Reading mutations in a minibinder for a Streptomyces transcriptional regulator

The target, a Streptomyces transcriptional regulator or one domain of it: MRGMPPDDTADLARYRAKYEQRLPARLEELTGPRDGAVELPLHVAWSGLRTFRLDQPRQRMGLYRTVLAEGLHDDLCAYLDHELLRAQWPILRTLVSPTVREVWESHFPQLHPTASGAPPHRDSKPGACDGR

The starting 70-residue minibinder: GPEEELAHDLREVTFYIPMLMDVFENGIPRESLQALRNLYKRYEKKPRPARLIRKNIRIFEKMLREKEAQ

Predicted structure:
Amino acid sequence: MRGMPPDDTADLARYRAKYEQRLPARLEELTGPRDGAVELPLHVAWSGLRTFRLDQPRQRMGLYRTVLAEGLHDDLCAYLDHELLRAQWPILRTLVSPTVREVWESHFPQLHPTASGAPPHRDSKPGACDGR
Amino acid sequence: GPEEELAHDLREVTFYIPMLMDVFENGIPRESLQALRNLYKRYEKKPRPARLIRKNIRIFEKMLREKEAQ
């Protein structure tokens, strides 16, 4: 039987909290490298693939997906650049888990499509109505 | 549901395989193949993703043998 039991609700909240705890306060705190080659620490690079070339679009996308899925707060800030994240997000949002997608989109309006009439989001970050 | 989970798994695998091919061609082929084998370990109990990954492991192994034989 599947309704909304308290332990299922608590489990979902725990999963969301895990990813929410990793987020920067502002997207602009993501000041990672924009070019060259990046070497990830092993706790992020579970597959053993540690080096990603940022001039290779598929490798750059793979780096971003990996860090979004596996990185802690400090990893996100060290390895992702906010402008490259925004540029890649239309594809990245289809590659990350639904929880990661929802957590990031709910906290950062810059990741939403730029469309008139977008509802105000919860104002917990500077630049919440950024360019809309 | 189970169909949504399968679709997500296949999207992940079908993205990861071409990225690893880029690494094979533009980086270190043995590292790329090992990462693909580690991806297989993640999915080994899921028949359809596992079959797709195993097919590509064979392809990468053949390419590596050809590259090393010249």

The site combines the target's helical residues Arg58, Gln59, Met61, Gly62, Arg65, Thr94 and Leu95 with a stretch of loop and strand from Trp46 to Arg53. The binder's first helix lays Phe15, Met19 and Val23 against this surface, while its second helix reaches target Ser47 and Trp46. All structures and outcomes here come from prediction, and none has been measured. Each mutant is compared with the parent sequence, meaning the best binder so far.

How would you describe the impact of arginine in place of Leu39 and glutamate in place of Arg42? Strongly negative, by prediction. In the parent, Arg42 rests against target Trp46 and Leu39 grazes it. The mutant cannot be placed reliably on the target, and neither mutation can be blamed alone.

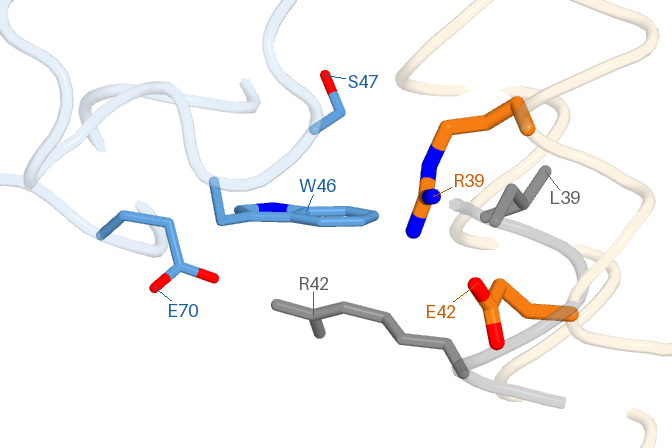
Arginine for Leu39 and glutamate for Arg42 are overlaid on the parent pose near target Trp46, Ser47 and Glu70, with old side chains gray, new ones orange and target residues blue. These views use one predicted model apiece and draw its polar contacts as dashes; the text counts only contacts that most of the models share.

Where does a mutant with only phenylalanine in place of Leu39 stand? Far behind the parent in predicted binding. Leucine's light contact with target Trp46 might suggest room to spare, yet the mutant finds no dependable binding position. A rigid ring may fit poorly here.

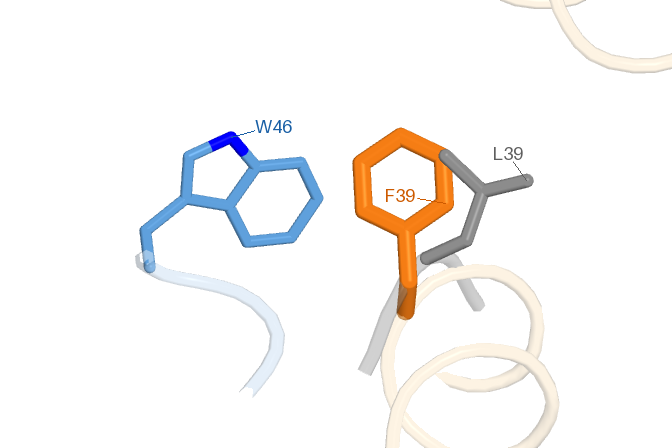
Phenylalanine for Leu39 is overlaid on the parent pose beside target Trp46.

Is the binder improved by valine in place of Gln34 and tyrosine in place of Leu39? It appears not; predicted binding worsens greatly. The original residues only brush target Ser47 and Trp46, respectively, and the mutant's placement is uncertain. This again suggests that position 39 resists aromatic rings, though the valine may contribute.

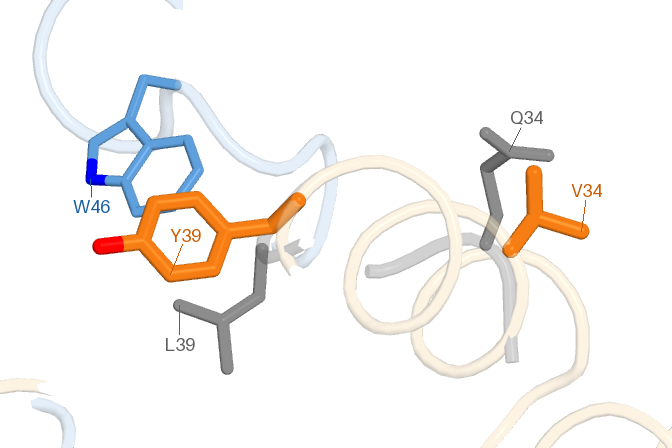
Valine for Gln34 and tyrosine for Leu39 are overlaid on the parent pose with target Trp46.

Does glutamine in place of Ile28 raise, lower or preserve binding? It raises it, as computed. This loop isoleucine has no lasting target contact, whereas glutamine lightly touches target Leu49 and Thr51. Elsewhere, binder His8 gains hydrogen bonds to the backbone of target Leu95 and Val96, and binder Asn26 loses its backbone hydrogen bond to target Arg53. A polar residue at the rim may let the helix settle differently. Gln28 joins the parent sequence.

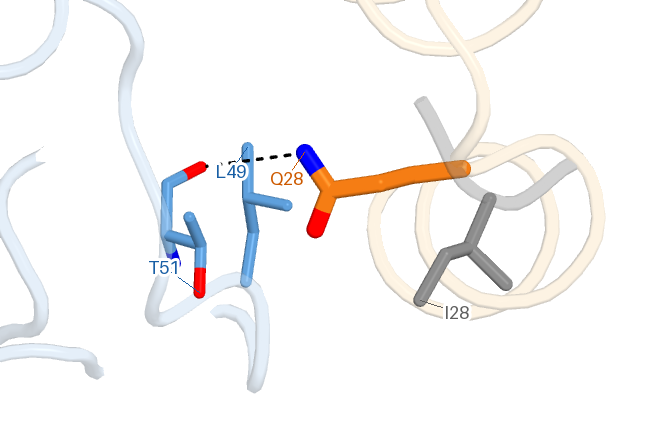
Glutamine replaces Ile28 near target Leu49 and Thr51.

Do glutamate in place of Phe15 and leucine in place of Asn26 make the binder less effective? Yes, much less, in the prediction. Phe15 covers target Met61, Gly62 and Leu95, but glutamate keeps only Leu95. Leu26 leans on target Gln56, and binder Tyr16 shifts its hydrogen bond from target Thr66 to Ser47. A charge on a nonpolar patch is a plausible cost, although the pairing leaves that unproven.

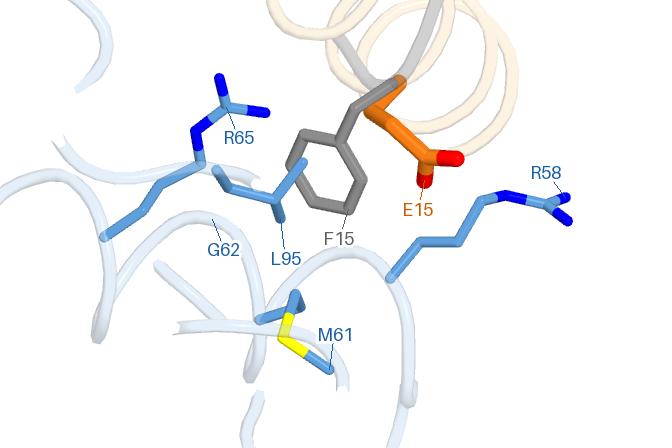
Glutamate replaces Phe15 among target Arg58, Met61, Gly62, Arg65 and Leu95.

Is binding gained or reduced with tyrosine in place of Met19 and glycine in place of Leu39? Sharply reduced, as modelled. In the parent, Met19 nestles among target Leu49, Arg58 and Gln59, and Leu39 now lies against target Trp46. No trustworthy complex emerges. Tyrosine could crowd its site, while glycine removes a side chain and tends to loosen helices.

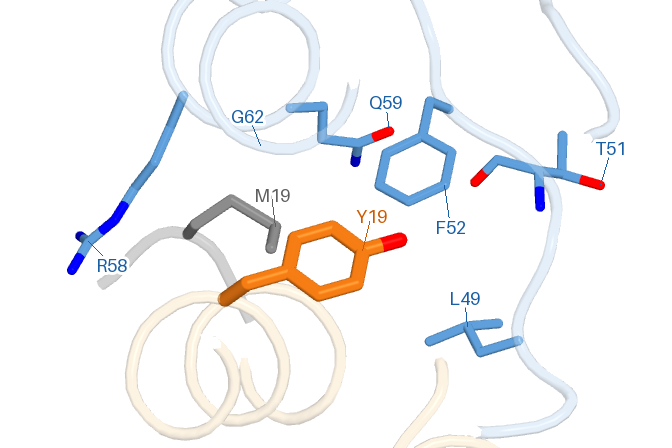
Tyrosine replaces Met19 near target Leu49, Phe52, Arg58 and Gln59.

What is the impact of glutamine in place of Met19 alone? Very negative, the prediction says. The mutant has no reliable pose from which to read contacts. Since glutamine is close to methionine in size, the spot beside target Leu49 probably needs a nonpolar side chain.

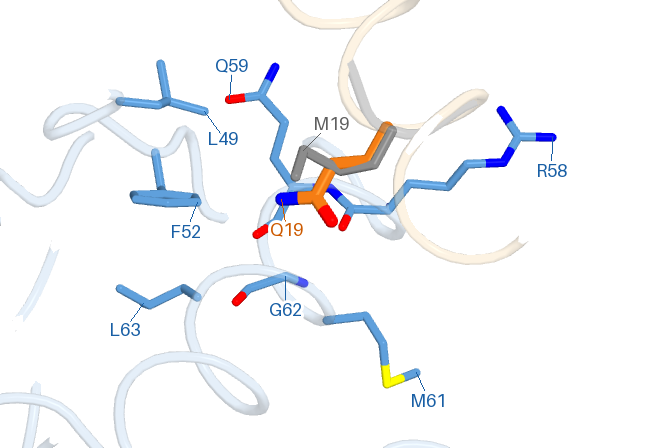
Glutamine for Met19 is overlaid on the parent pose near target Leu49, Phe52, Arg58 and Gln59.

Where does glutamine in place of Leu20 leave the binder? Far behind the parent in computed binding, with its docking unresolved. Leu20 only skims target Leu49, so it may matter more for supporting the binder's own helices.

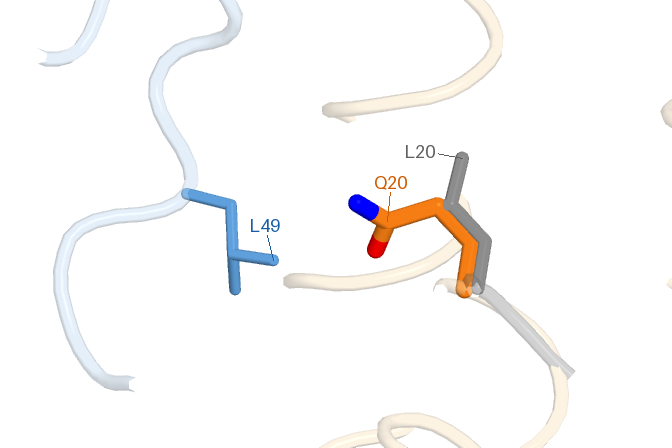
Glutamine for Leu20 is overlaid on the parent pose beside target Leu49.

Does isoleucine in place of Leu20 improve the binder? Apparently not; predicted binding falls steeply, again without a credible pose. Being nonpolar is evidently insufficient. The faint contact with target Leu49 explains little, but both results at this position would fit a need for leucine's particular shape.

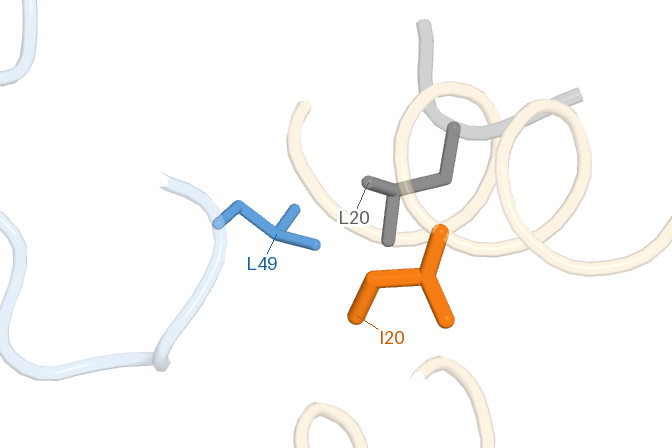
Isoleucine replaces Leu20 beside target Leu49.

Is binding raised, lowered or preserved by valine in place of Glu12? Greatly raised, by prediction. Glutamate's salt bridge with target Arg65 gives way to valine packing against target Leu95. Binder Tyr16 loses its hydrogen bond to target Thr66, and binder Met19 its contact with target Leu49. Extending the nonpolar patch beside binder Phe15 seems to outweigh these losses. Val12 is carried forward.

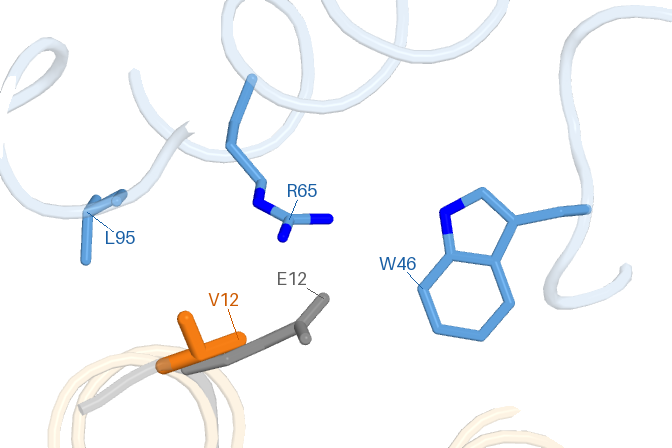
Valine replaces Glu12 near target Trp46, Arg65 and Leu95.

Do arginine in place of Phe15 and lysine in place of Arg42 render the binder less effective? Yes, far less, as computed. Arg15 reaches target Ile91 and Leu95 but abandons Met61 and Gly62. Lys42 retains arginine's contact with target Trp46 and its salt bridge to target Glu70. Suspicion therefore falls on the lost ring, though neither mutation is isolated and other contacts also shift.

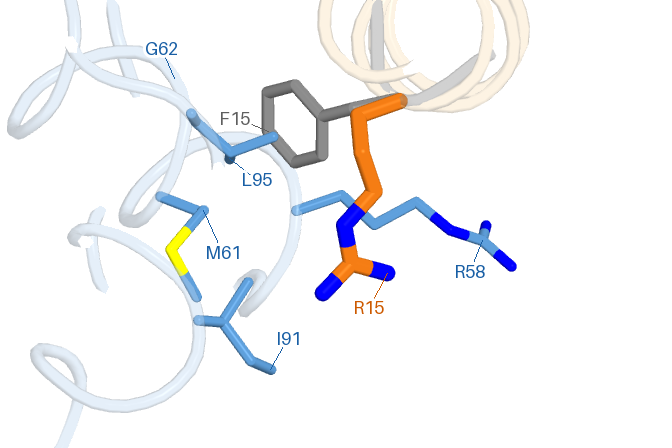
Arginine replaces Phe15 among target Arg58, Met61, Gly62, Ile91 and Leu95.

Is binding gained or reduced with alanine in place of Val12 and histidine in place of Phe15? Heavily reduced, in the model. Both parent residues press on target Leu95, and Phe15 also covers target Met61 and Gly62. The mutant lacks a convincing placement; smaller alanine and more polar histidine may each weaken this patch.

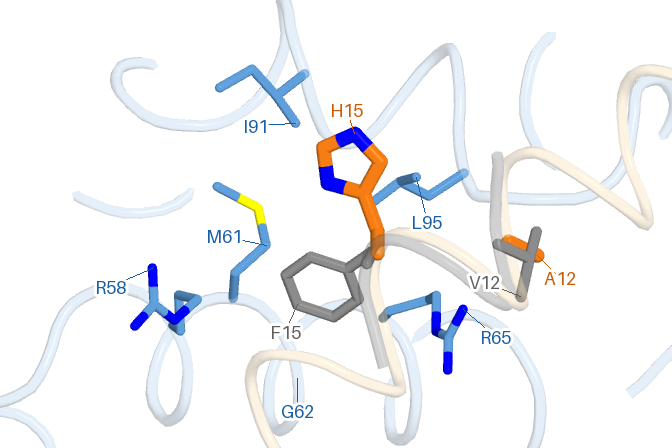
Alanine replaces Val12 and histidine replaces Phe15 near target Met61, Gly62, Arg65 and Leu95.

How does lysine in place of Asp22 affect binding? Very badly, by prediction. Aspartate forms a salt bridge with target Arg58, whereas lysine holds no stable contact, presumably because like charges repel. Binder Gln28 also loses a hydrogen bond to the backbone of target Thr51.

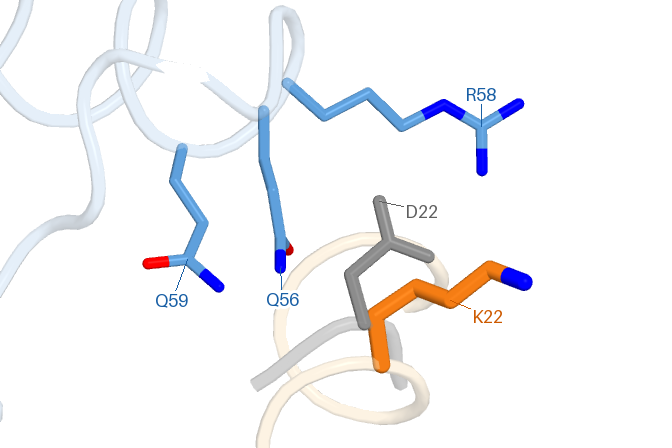
Lysine replaces Asp22 near target Gln56, Arg58 and Gln59.

Where does the mutant with tyrosine in place of Asn26 stand? About level with the parent in predicted binding. Asparagine's glancing contacts with target Arg53, Gln56 and Gln59 become firmer packing against Gln56. This end of the helix seems to accept bulk without rewarding it, and the parent sequence stays.

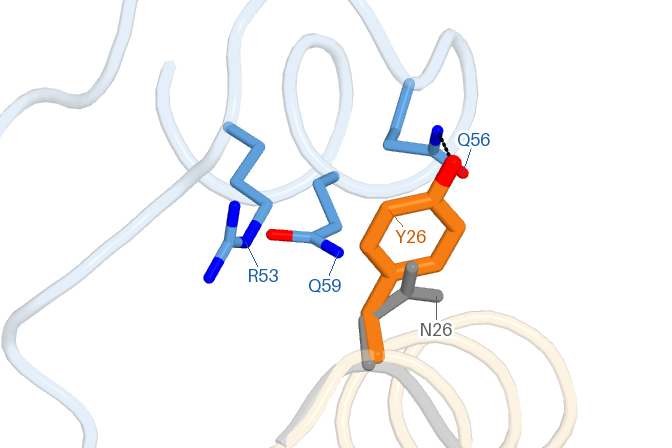
Tyrosine replaces Asn26 near target Arg53, Gln56 and Gln59.

Is the binder improved by glutamate in place of Tyr16 and serine in place of Asn26? It appears so, by prediction. Tyr16 lies against target Trp46 and Arg65, while Glu16 forms a salt bridge with that arginine, the former partner of binder Glu12. Ser26 hydrogen bonds to target Gln59, and binder Met19 adds contacts with target Phe52 and Gly62. Either mutation could be responsible, and both are kept.

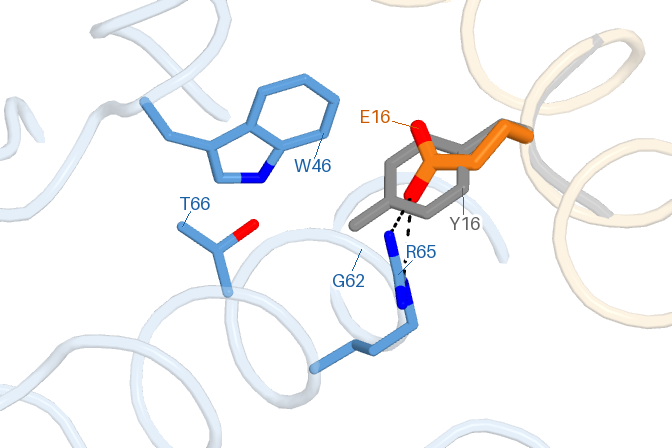
Glutamate replaces Tyr16 near target Trp46, Gly62, Arg65 and Thr66.

Do threonine in place of Asp9 and glutamate in place of Asp22 raise, lower or preserve binding? They lower it, as modelled. Position 9 makes no sustained target contact either way. Glu22 keeps the salt bridge to target Arg58, adding packing with target Gln56 and Gln59 and hydrogen bonds to the target backbone. However, binder Met19 loses target Phe52 and Gln59, and binder Arg11 loses target Thr94. The longer acid may displace the helix, though the threonine cannot be excluded.

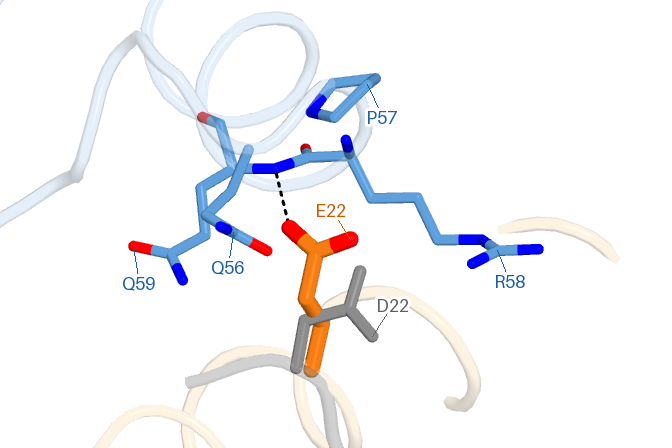
Glutamate replaces Asp22 near target Gln56, Pro57, Arg58 and Gln59.

The best design carries Val12, Glu16, Ser26 and Gln28. Its interface is confidently modelled, and it is predicted to bind far better than the start.

Its sequence: GPEEELAHDLRVVTFEIPMLMDVFESGQPRESLQALRNLYKRYEKKPRPARLIRKNIRIFEKMLREKEAQ

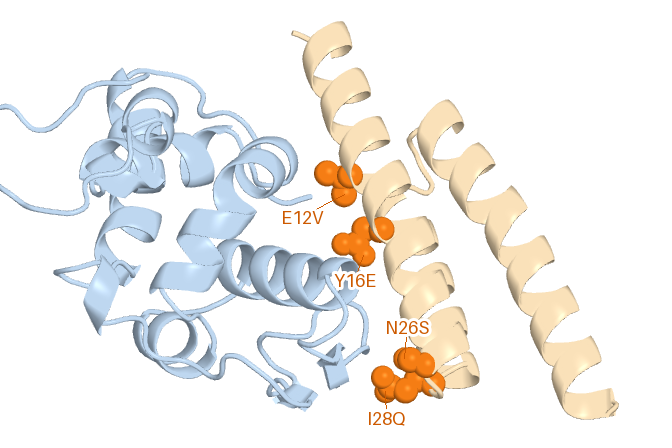
The final complex shows the target in pale blue and the binder in pale orange, with mutated side chains as orange spheres.

The predictions favor a nonpolar center, with binder Phe15 over target Met61, Gly62 and Leu95, and binder Met19 against target Phe52, Arg58 and Gln59. They prefer valine to glutamate at binder position 12, although its contact with target Leu95 is not evident in the final complex. Around this center they favor acids facing the target's arginines, Asp22 for Arg58 and probably Glu16 for Arg65. Polar binder residues suit the rim, Gln28 by target Thr51 and perhaps Ser26 by target Gln59. On the second helix, Leu39 and Arg42 cover target Trp46, with Arg42 also pairing with target Glu70.

In the binder, the predictions advise keeping Leu20 and avoiding aromatic rings at 39, glutamine at 19 and a positive charge at 22. Polar or charged replacements for Phe15 also look unfavorable, though each appears only alongside another mutation.